The target is a putative DNA-binding helix-turn-helix protein from Rhodospirillales.

Target sequence: MTRDRDPDNLKAIGARLRAARLALGLTQKDLYEPLGVKAATWNHWESGKRLPDPLVMVKLKEMHGITIDWIYAGDASSLPFSLAKAVLQAAS

Starting nanobody, numbered sequentially along the chain: QVQLVETGGGLVQAGGSLRLSCVASGGISGFFAVGWFRQAPGKERDFVAGIFLPGGSTYYQDSVKGRFTISRDNAKNTVYLQMNSLKPEDTAVYYCKAVKLSLDPDSFGVAVWGRGTLVTVSS

The two are predicted to dock like this:
Amino acid sequence: MTRDRDPDNLKAIGARLRAARLALGLTQKDLYEPLGVKAATWNHWESGKRLPDPLVMVKLKEMHGITIDWIYAGDASSLPFSLAKAVLQAAS
Amino acid sequence: QVQLVETGGGLVQAGGSLRLSCVASGGISGFFAVGWFRQAPGKERDFVAGIFLPGGSTYYQDSVKGRFTISRDNAKNTVYLQMNSLKPEDTAVYYCKAVKLSLDPDSFGVAVWGRGTLVTVSS
């Protein structure tokens, strides 16, 4: 059985990627340029149109500490405390 | 415009339980996260518990872990805080907060606060 690619699951994954990036105070360009990803591809990941490339997500974890478990499974328990708190306290 | 209304506060003896409700008039779909915060007299508003609506994962302040449980009911547009084994130091006004990501991908969006519900825990 292949992995479930339900649009709601992809949207949840994308939202968590975006939330982690914003909690770090980064633009999309701050991530996609050094990771060698096209702007449109990154935007499709954050909007839930496509599954983020797992190998890029491993590099993201190495660069910024955003855990694979957060991105794909929504497990906040392994996120750095400051990042988890920033997401929950975000406001405009 | 979305409004959040907290209910379920009141006076309870130490060791007792309360369940708080946060009802979103415009629905909870579209919010990224909902959290409970509390403010004791003379103190700053403090994080208690949160739920990330995509995926449903939860996060708790250490002082309430194992005693408090946050949950949601999408059909009722409601987020709950079940508070067990209450202590006098849990006395506070409890607020719910909902966070929606903005259309601008480079900024966080709108936070909406409820008006609060008072919880008093007597010894």
């Amino acid at each position: 059985m292949t992995r479930d690619r339900d649009p709601d699951n992809l949207k949840a994954i994308g939202a968590r990627l975006r939330a982690a990036r914003l909690a770090l105070g980064l633009t999309q360009k701050d991530l996609y340029e050094p990771l060698g990803v096209k702007a449109a591809t990154w935007n499709h990941w954050e909007s839930g149109k496509r599954l983020p490339d797992p190998l890029v997500m491993v590099k993201l974890k190495e660069m910024h500490g955003i855990t694979i478990d957060w991105i794909y499974a929504g497990d906040a328990s392994s996120l750095p405390f400051s990042l988890a708190k920033a997401v929950l306290q975000a406001a405009s | 415009q979305v409004q959040l209304v907290e209910t379920g506060g009141g006076l309870v003896q130490a060791g007792g339980s309360l369940r708080l409700s946060c009802v979103a008039s415009g629905g909870i779909s579209g919010f990224f996260a909902v959290g409970w915060f509390r403010q004791a007299p003379g103190k700053e508003r403090d994080f208690v518990a949160g739920i990330f609506l995509p995926g449903g994962s939860t996060y708790y302040q250490d002082s309430v872990k194992g005693r408090f449980t946050i949950s949601r009911d999408n059909a009722k547009n409601t987020v709950y805080l079940q508070m067990n084994s209450l202590k006098p130091e849990d006395t506070a006004v409890y607020y719910c907060k909902a966070v929606k990501l903005s259309l601008d991908p480079d900024s966080f969006g709108v936070a909406v606060w409820g008006r609060g519900t008072l919880v008093t825990v007597s010894s």

All structures and outcomes here are computed predictions, not laboratory measurements.

## Mutant 1: S57R

Problem: Binder S57, in CDR2, hydrogen-bonds to the backbone of target loop residue G74. What does S57R do?

Solution: Predicted binding is about the same. The mutant has no reliable pose, so the arginine's contacts cannot be judged. The starting design remains the current lead.

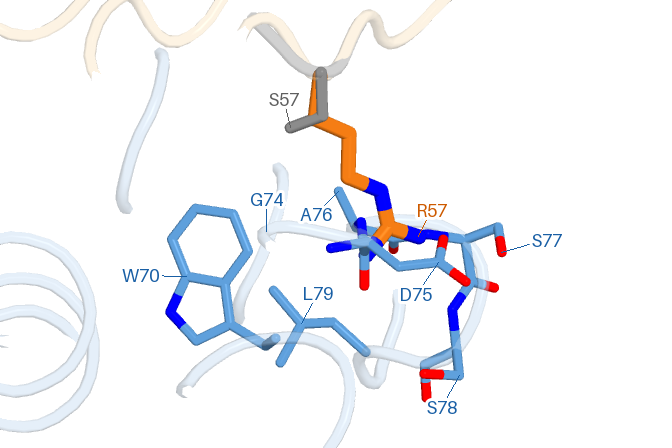
S57R laid onto the earlier pose near target W70 and G74–L79, with the old side chain gray, the new one orange and target residues blue. Each close-up shows one of several predicted models, with close polar atoms joined by dashes; the text goes by what most predictions agree on, which may be fewer bonds.

## Mutant 2: S57V and P105W

Problem: Binder S57 bonds to target G74, and the backbone of P105, in CDR3, bonds to target R21. How do S57V and P105W fare together?

Solution: The modelled interaction holds steady, and neither is kept. V57 rests on target S77, while W105 meets target S47 and bonds through its backbone to target R18. The new contacts may simply offset the old.

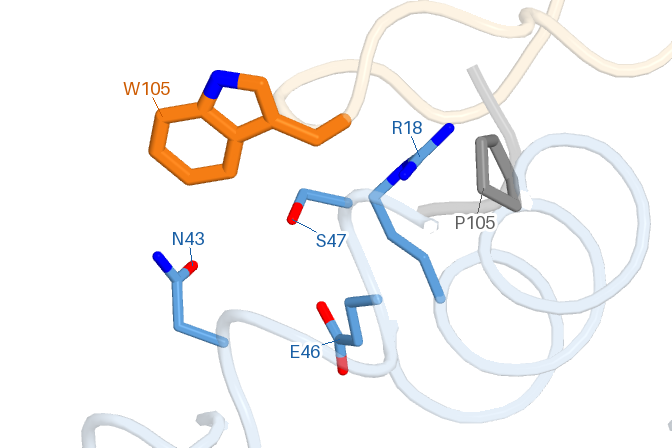
P105W with target R18, N43, E46 and S47.

## Mutant 3: L101E

Problem: Binder L101, in CDR3, grazes target helix residues A15 and R18. What if L101E puts a charge here?

Solution: Expected affinity is unchanged, so leucine stays. The glutamate only brushes target A15 and forms no salt bridge. This position seems to contribute little in the starting design.

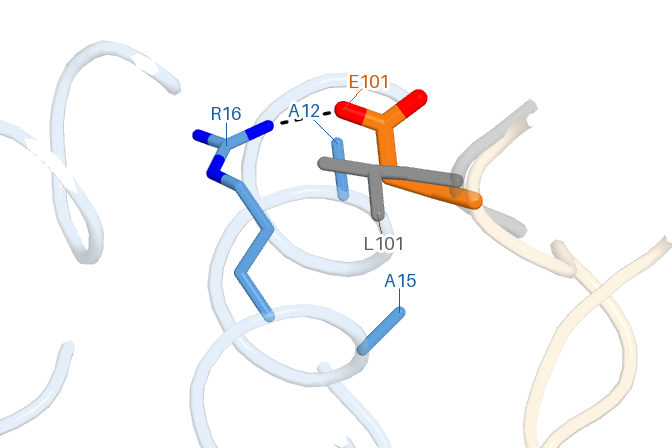
L101E with target A12, A15 and R16.

## Mutant 4: P105L

Problem: Binder P105 makes a backbone hydrogen bond to target R21. What does P105L do?

Solution: The mutant is predicted to bind about equally well and is set aside. L105 lies against target R18, and binder L101 against target A19, perhaps just making up for the lost bond.

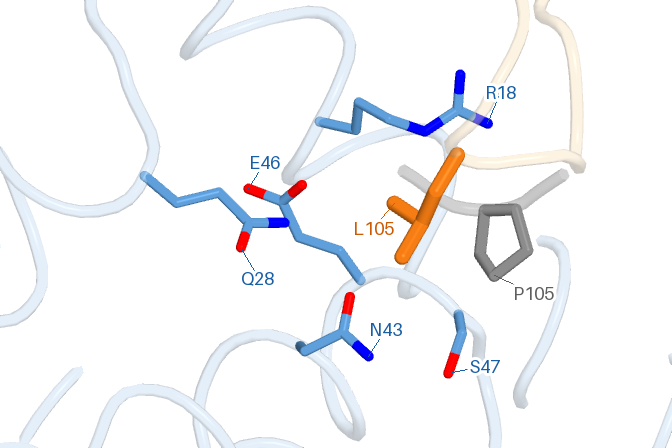
P105L with target R18, Q28, N43, E46 and S47.

## Mutant 5: L101P and G109N

Problem: In CDR3, binder L101 grazes target A15 and R18, and G109 shares a backbone hydrogen bond with target S92. What follows from L101P with G109N?

Solution: Predicted binding hardly moves, and neither is kept. The pose is too uncertain to show what either residue does.

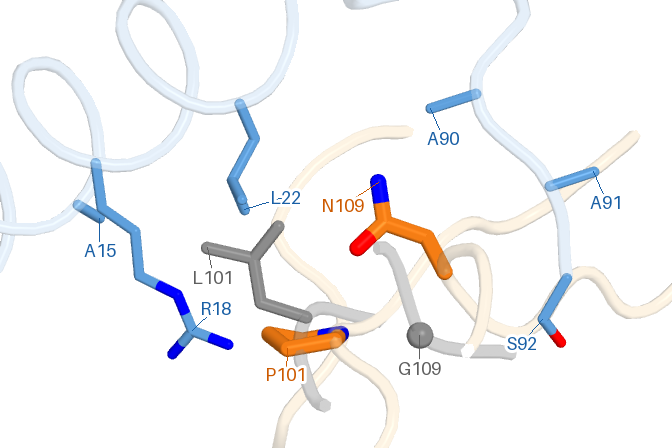
L101P and G109N laid onto the earlier pose near target A15, R18, L22 and A90–S92.

## Mutant 6: S107W

Problem: Binder S107, in CDR3, lightly touches target R18 and L22. How does the much bulkier S107W fare?

Solution: The modelled interface is no better or worse, so serine stays. Tryptophan only skims target R18, apparently finding no surface to cover.

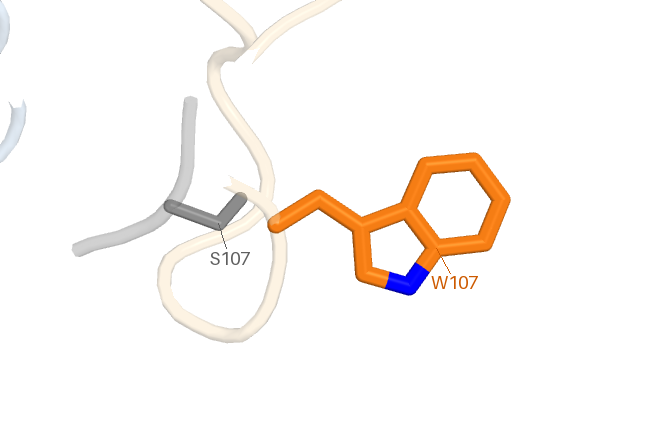
S107W, with no target residue close enough to be drawn.

## Mutant 7: Y59W

Problem: Binder Y59, in CDR2, sits against target helix residues F81 and A84. What does Y59W do?

Solution: Expected affinity stays level, and tyrosine is retained. The pose shifts, with W59 covering target A84, K85 and L88 and hydrogen-bonding to target Q89. Binder F52 loses target L88, so this looks like an even trade.

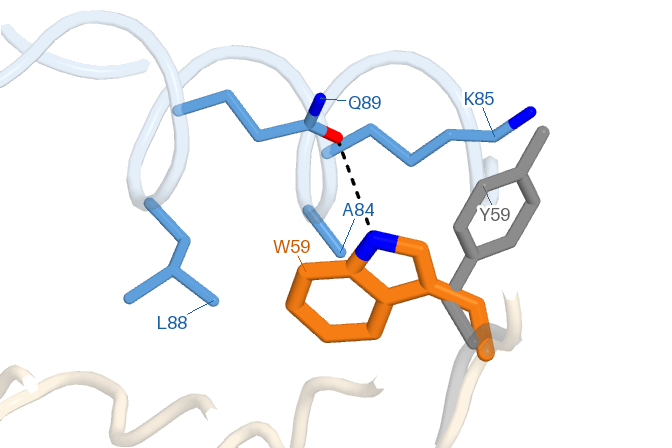
Y59W with target A84, K85, L88 and Q89.

## Mutant 8: G55Y

Problem: Binder G55, in CDR2, has no consistent contact with the target. What happens with G55Y?

Solution: The mutant is predicted to bind better and becomes the current lead. Y55 lies against target G74 and D75, and binder Y59 gains a hydrogen bond to the backbone of target A76. The flat ring probably covers loop surface that glycine could not reach.

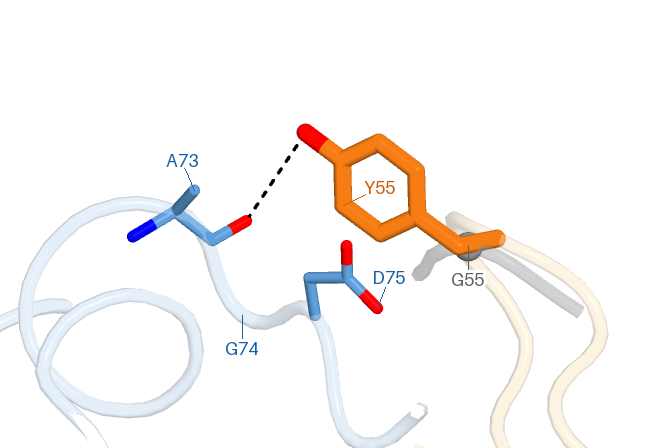
G55Y with target A73, G74 and D75.

## Mutant 9: S57A

Problem: In the current lead, binder S57 rests on target A76 and S77 and bonds to the latter's backbone. What does S57A do?

Solution: The modelled interaction gets stronger, and A57 is carried forward. Alanine keeps both packing contacts without the hydrogen bond. With Y55 present, a small nonpolar group may suit this spot better than a hydroxyl that must shed water.

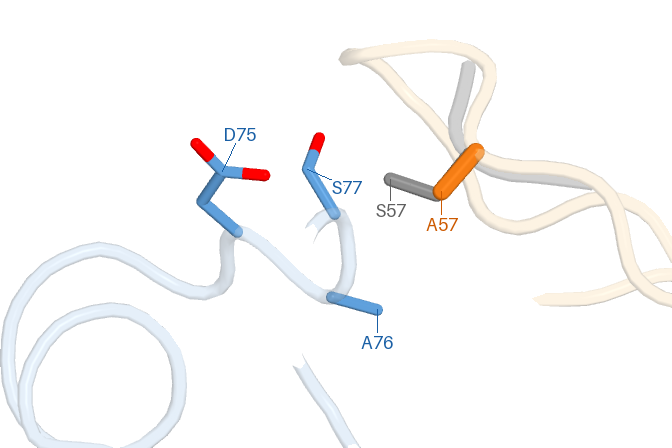
S57A with target D75, A76 and S77.

## Mutant 10: G109A

Problem: Binder G109 now makes no steady target contact. What is the effect of G109A?

Solution: This is expected to be a weaker binder, so glycine stays. A109 does pack against target A91, so contacts do not explain the result. CDR3 may favor a backbone shape that glycine adopts more easily.

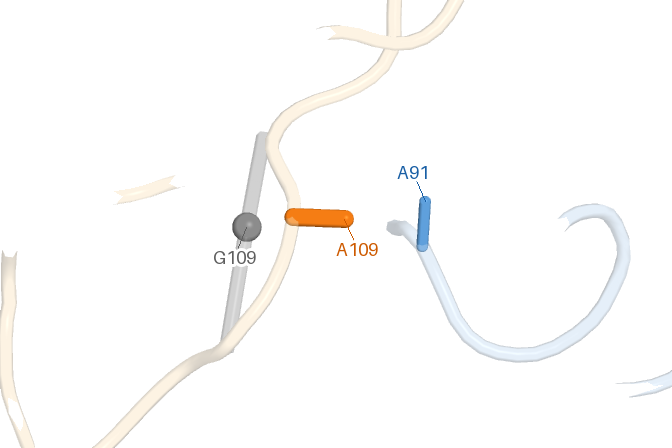
G109A with target A91.

## Mutant 11: V99L

Problem: Binder V99, in CDR3, contacts target A91. What does the longer side chain of V99L do?

Solution: The replacement is expected to enhance affinity and joins the current lead. L99 packs against target L88 instead, while binder A33 loses that contact. Leucine's reach and shape probably suit this hydrophobic helix face.

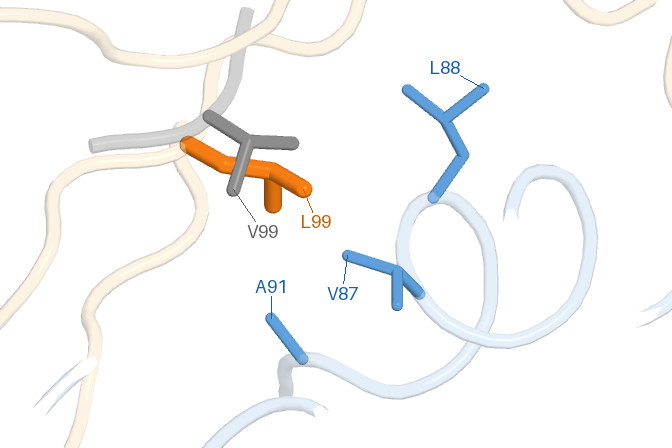
V99L with target V87, L88 and A91.

## Mutant 12: L99I and L101T

Problem: Binder L99 touches target L88, and L101 now lies on target A15 and R16. How do L99I and L101T fare together?

Solution: The modelled interface deteriorates sharply, and both leucines stay. I99 contacts target L88 and A91, but T101 barely reaches target A15. Lost packing at 101 or a poorer fit at 99 could be responsible, and the pair cannot separate them.

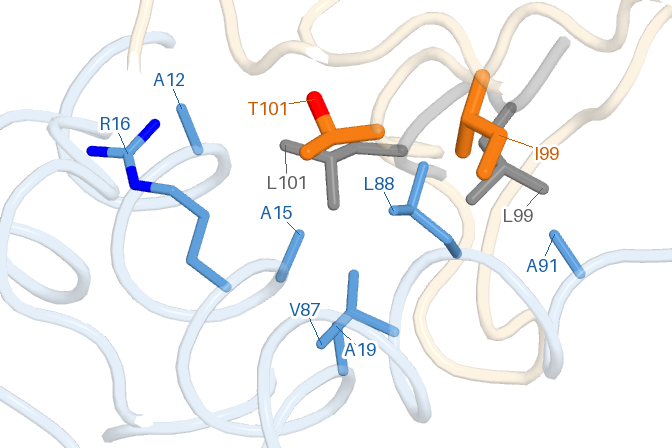
L99I and L101T with target A12, A15, R16, A19, V87, L88 and A91.

## Mutant 13: P54V and A111S

Problem: Binder P54, in CDR2, has no stable target contact, while A111, in CDR3, rests on target A91. What do P54V and A111S do?

Solution: The pair is predicted to bind better, and both enter the current lead. V54 brushes target G74, and S111 hydrogen-bonds to target S92. The new bond or a more flexible CDR2 may help, but neither replacement is tested alone.

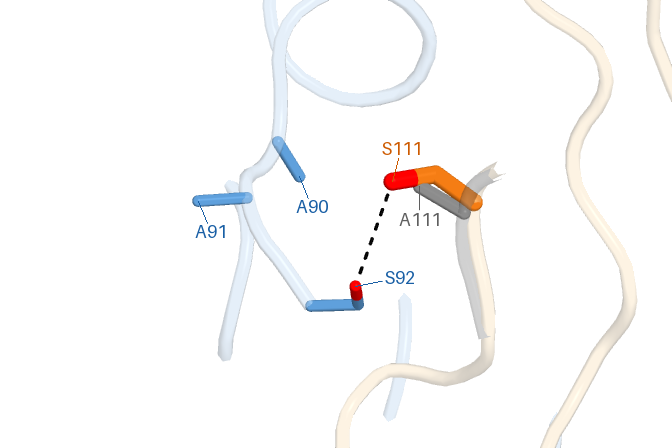
A111S with target A90, A91 and S92.

## Mutant 14: V110I

Problem: Binder V110, in CDR3, just touches target S92. What does V110I do?

Solution: The modelled interaction is essentially unchanged, and valine stays. Isoleucine makes no lasting contact, suggesting that this side chain lies outside the interface.

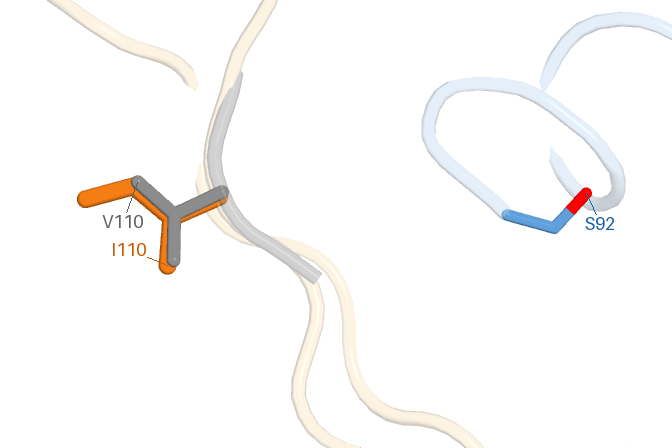
V110I with target S92.

## Mutant 15: G109A

Problem: In the current lead, binder G109 grazes target S92. How does G109A fare in this setting?

Solution: It is again expected to reduce affinity and is dropped. A109 only skims target A91 and S92, and binder framework residue F37 loses target L88. The methyl group may disturb how the binder sits.

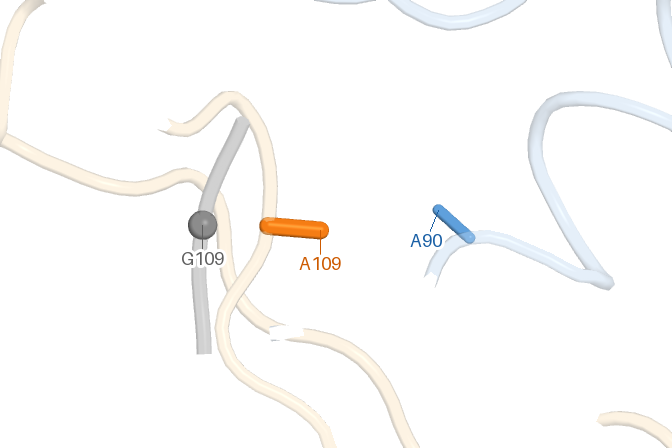
G109A with target A90.

## Mutant 16: Y55E and L99Y

Problem: Binder Y55 covers target G74 and D75, and L99 contacts target L88. What follows from Y55E with L99Y?

Solution: The mutant is predicted to bind far worse, and neither is kept. E55 puts a negative charge beside target D75. Y99 touches target L88 and bonds to its backbone, but binder F37 and K97 lose their contacts with that residue, and L101 loses target R16. Repulsion, crowding or both may be to blame.

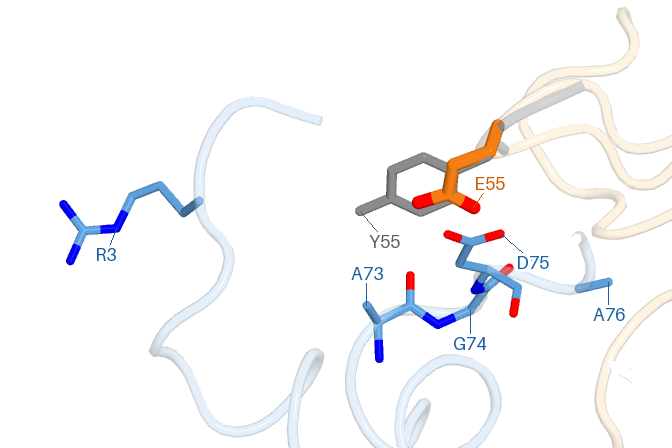
Y55E with target R3 and A73–A76.

## Mutant 17: P105S

Problem: Binder P105 now only brushes target R18. What does P105S do?

Solution: The modelled interface improves, and S105 is kept. Its backbone takes over the hydrogen bond to target R18 from binder D104, which now forms a salt bridge with target K11. Serine may let the loop rearrange. Leucine and tryptophan brought no gain in the starting design, so removing proline may not be enough by itself.

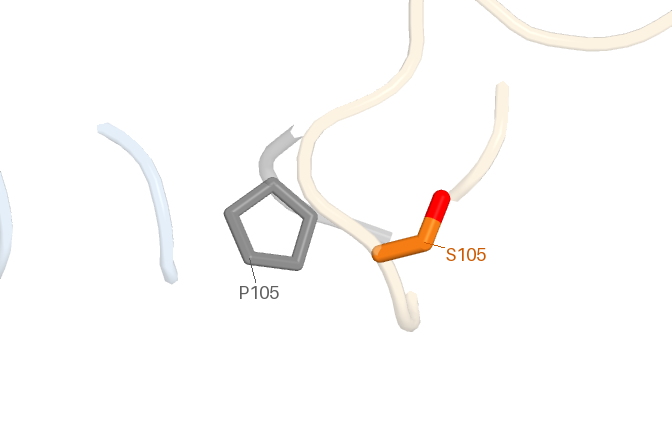
P105S, with no target residue close enough to be drawn.

## What the target wants

The best design combines P54V, G55Y, S57A, V99L, P105S and A111S. It has a confidently modelled interface and is predicted to bind far better than the starting nanobody.

Final sequence: QVQLVETGGGLVQAGGSLRLSCVASGGISGFFAVGWFRQAPGKERDFVAGIFLVYGATYYQDSVKGRFTISRDNAKNTVYLQMNSLKPEDTAVYYCKALKLSLDSDSFGVSVWGRGTLVTVSS

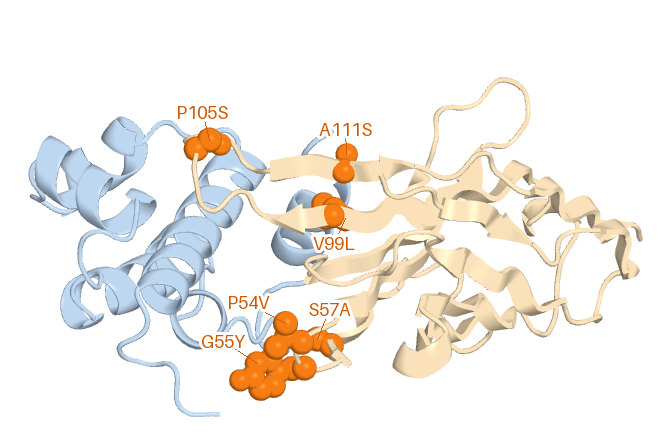
The final complex, with the target pale blue, the binder pale orange and the changed side chains as orange spheres.

The predictions favor a hydrophobic core. Binder aromatics F32, F47, F52 and Y59 cover target W70, F81, A84, V87 and L88, with leucine the preferred residue at binder position 99. Binder L101 and F108 extend the packing to target A15, R16, A19 and L22. Against the target's G74–S77 loop, the favored pairing is an aromatic ring at binder position 55 and a small nonpolar side chain at 57.

Polar contacts complete the modelled interface. Binder K97 and S111 bond to the target backbone from L88 to A91, and binder D104 pairs with target K11. The backbones of binder S102, S105 and S107 hold target R18, with a small polar residue favored at 105.

The predictions argue against alanine in place of binder G109, and show no benefit from extra bulk at 59, 107 or 110. They also suggest avoiding an acid near target D75, replacing L99 with isoleucine or tyrosine, and shortening L101, although these warnings rest on paired replacements.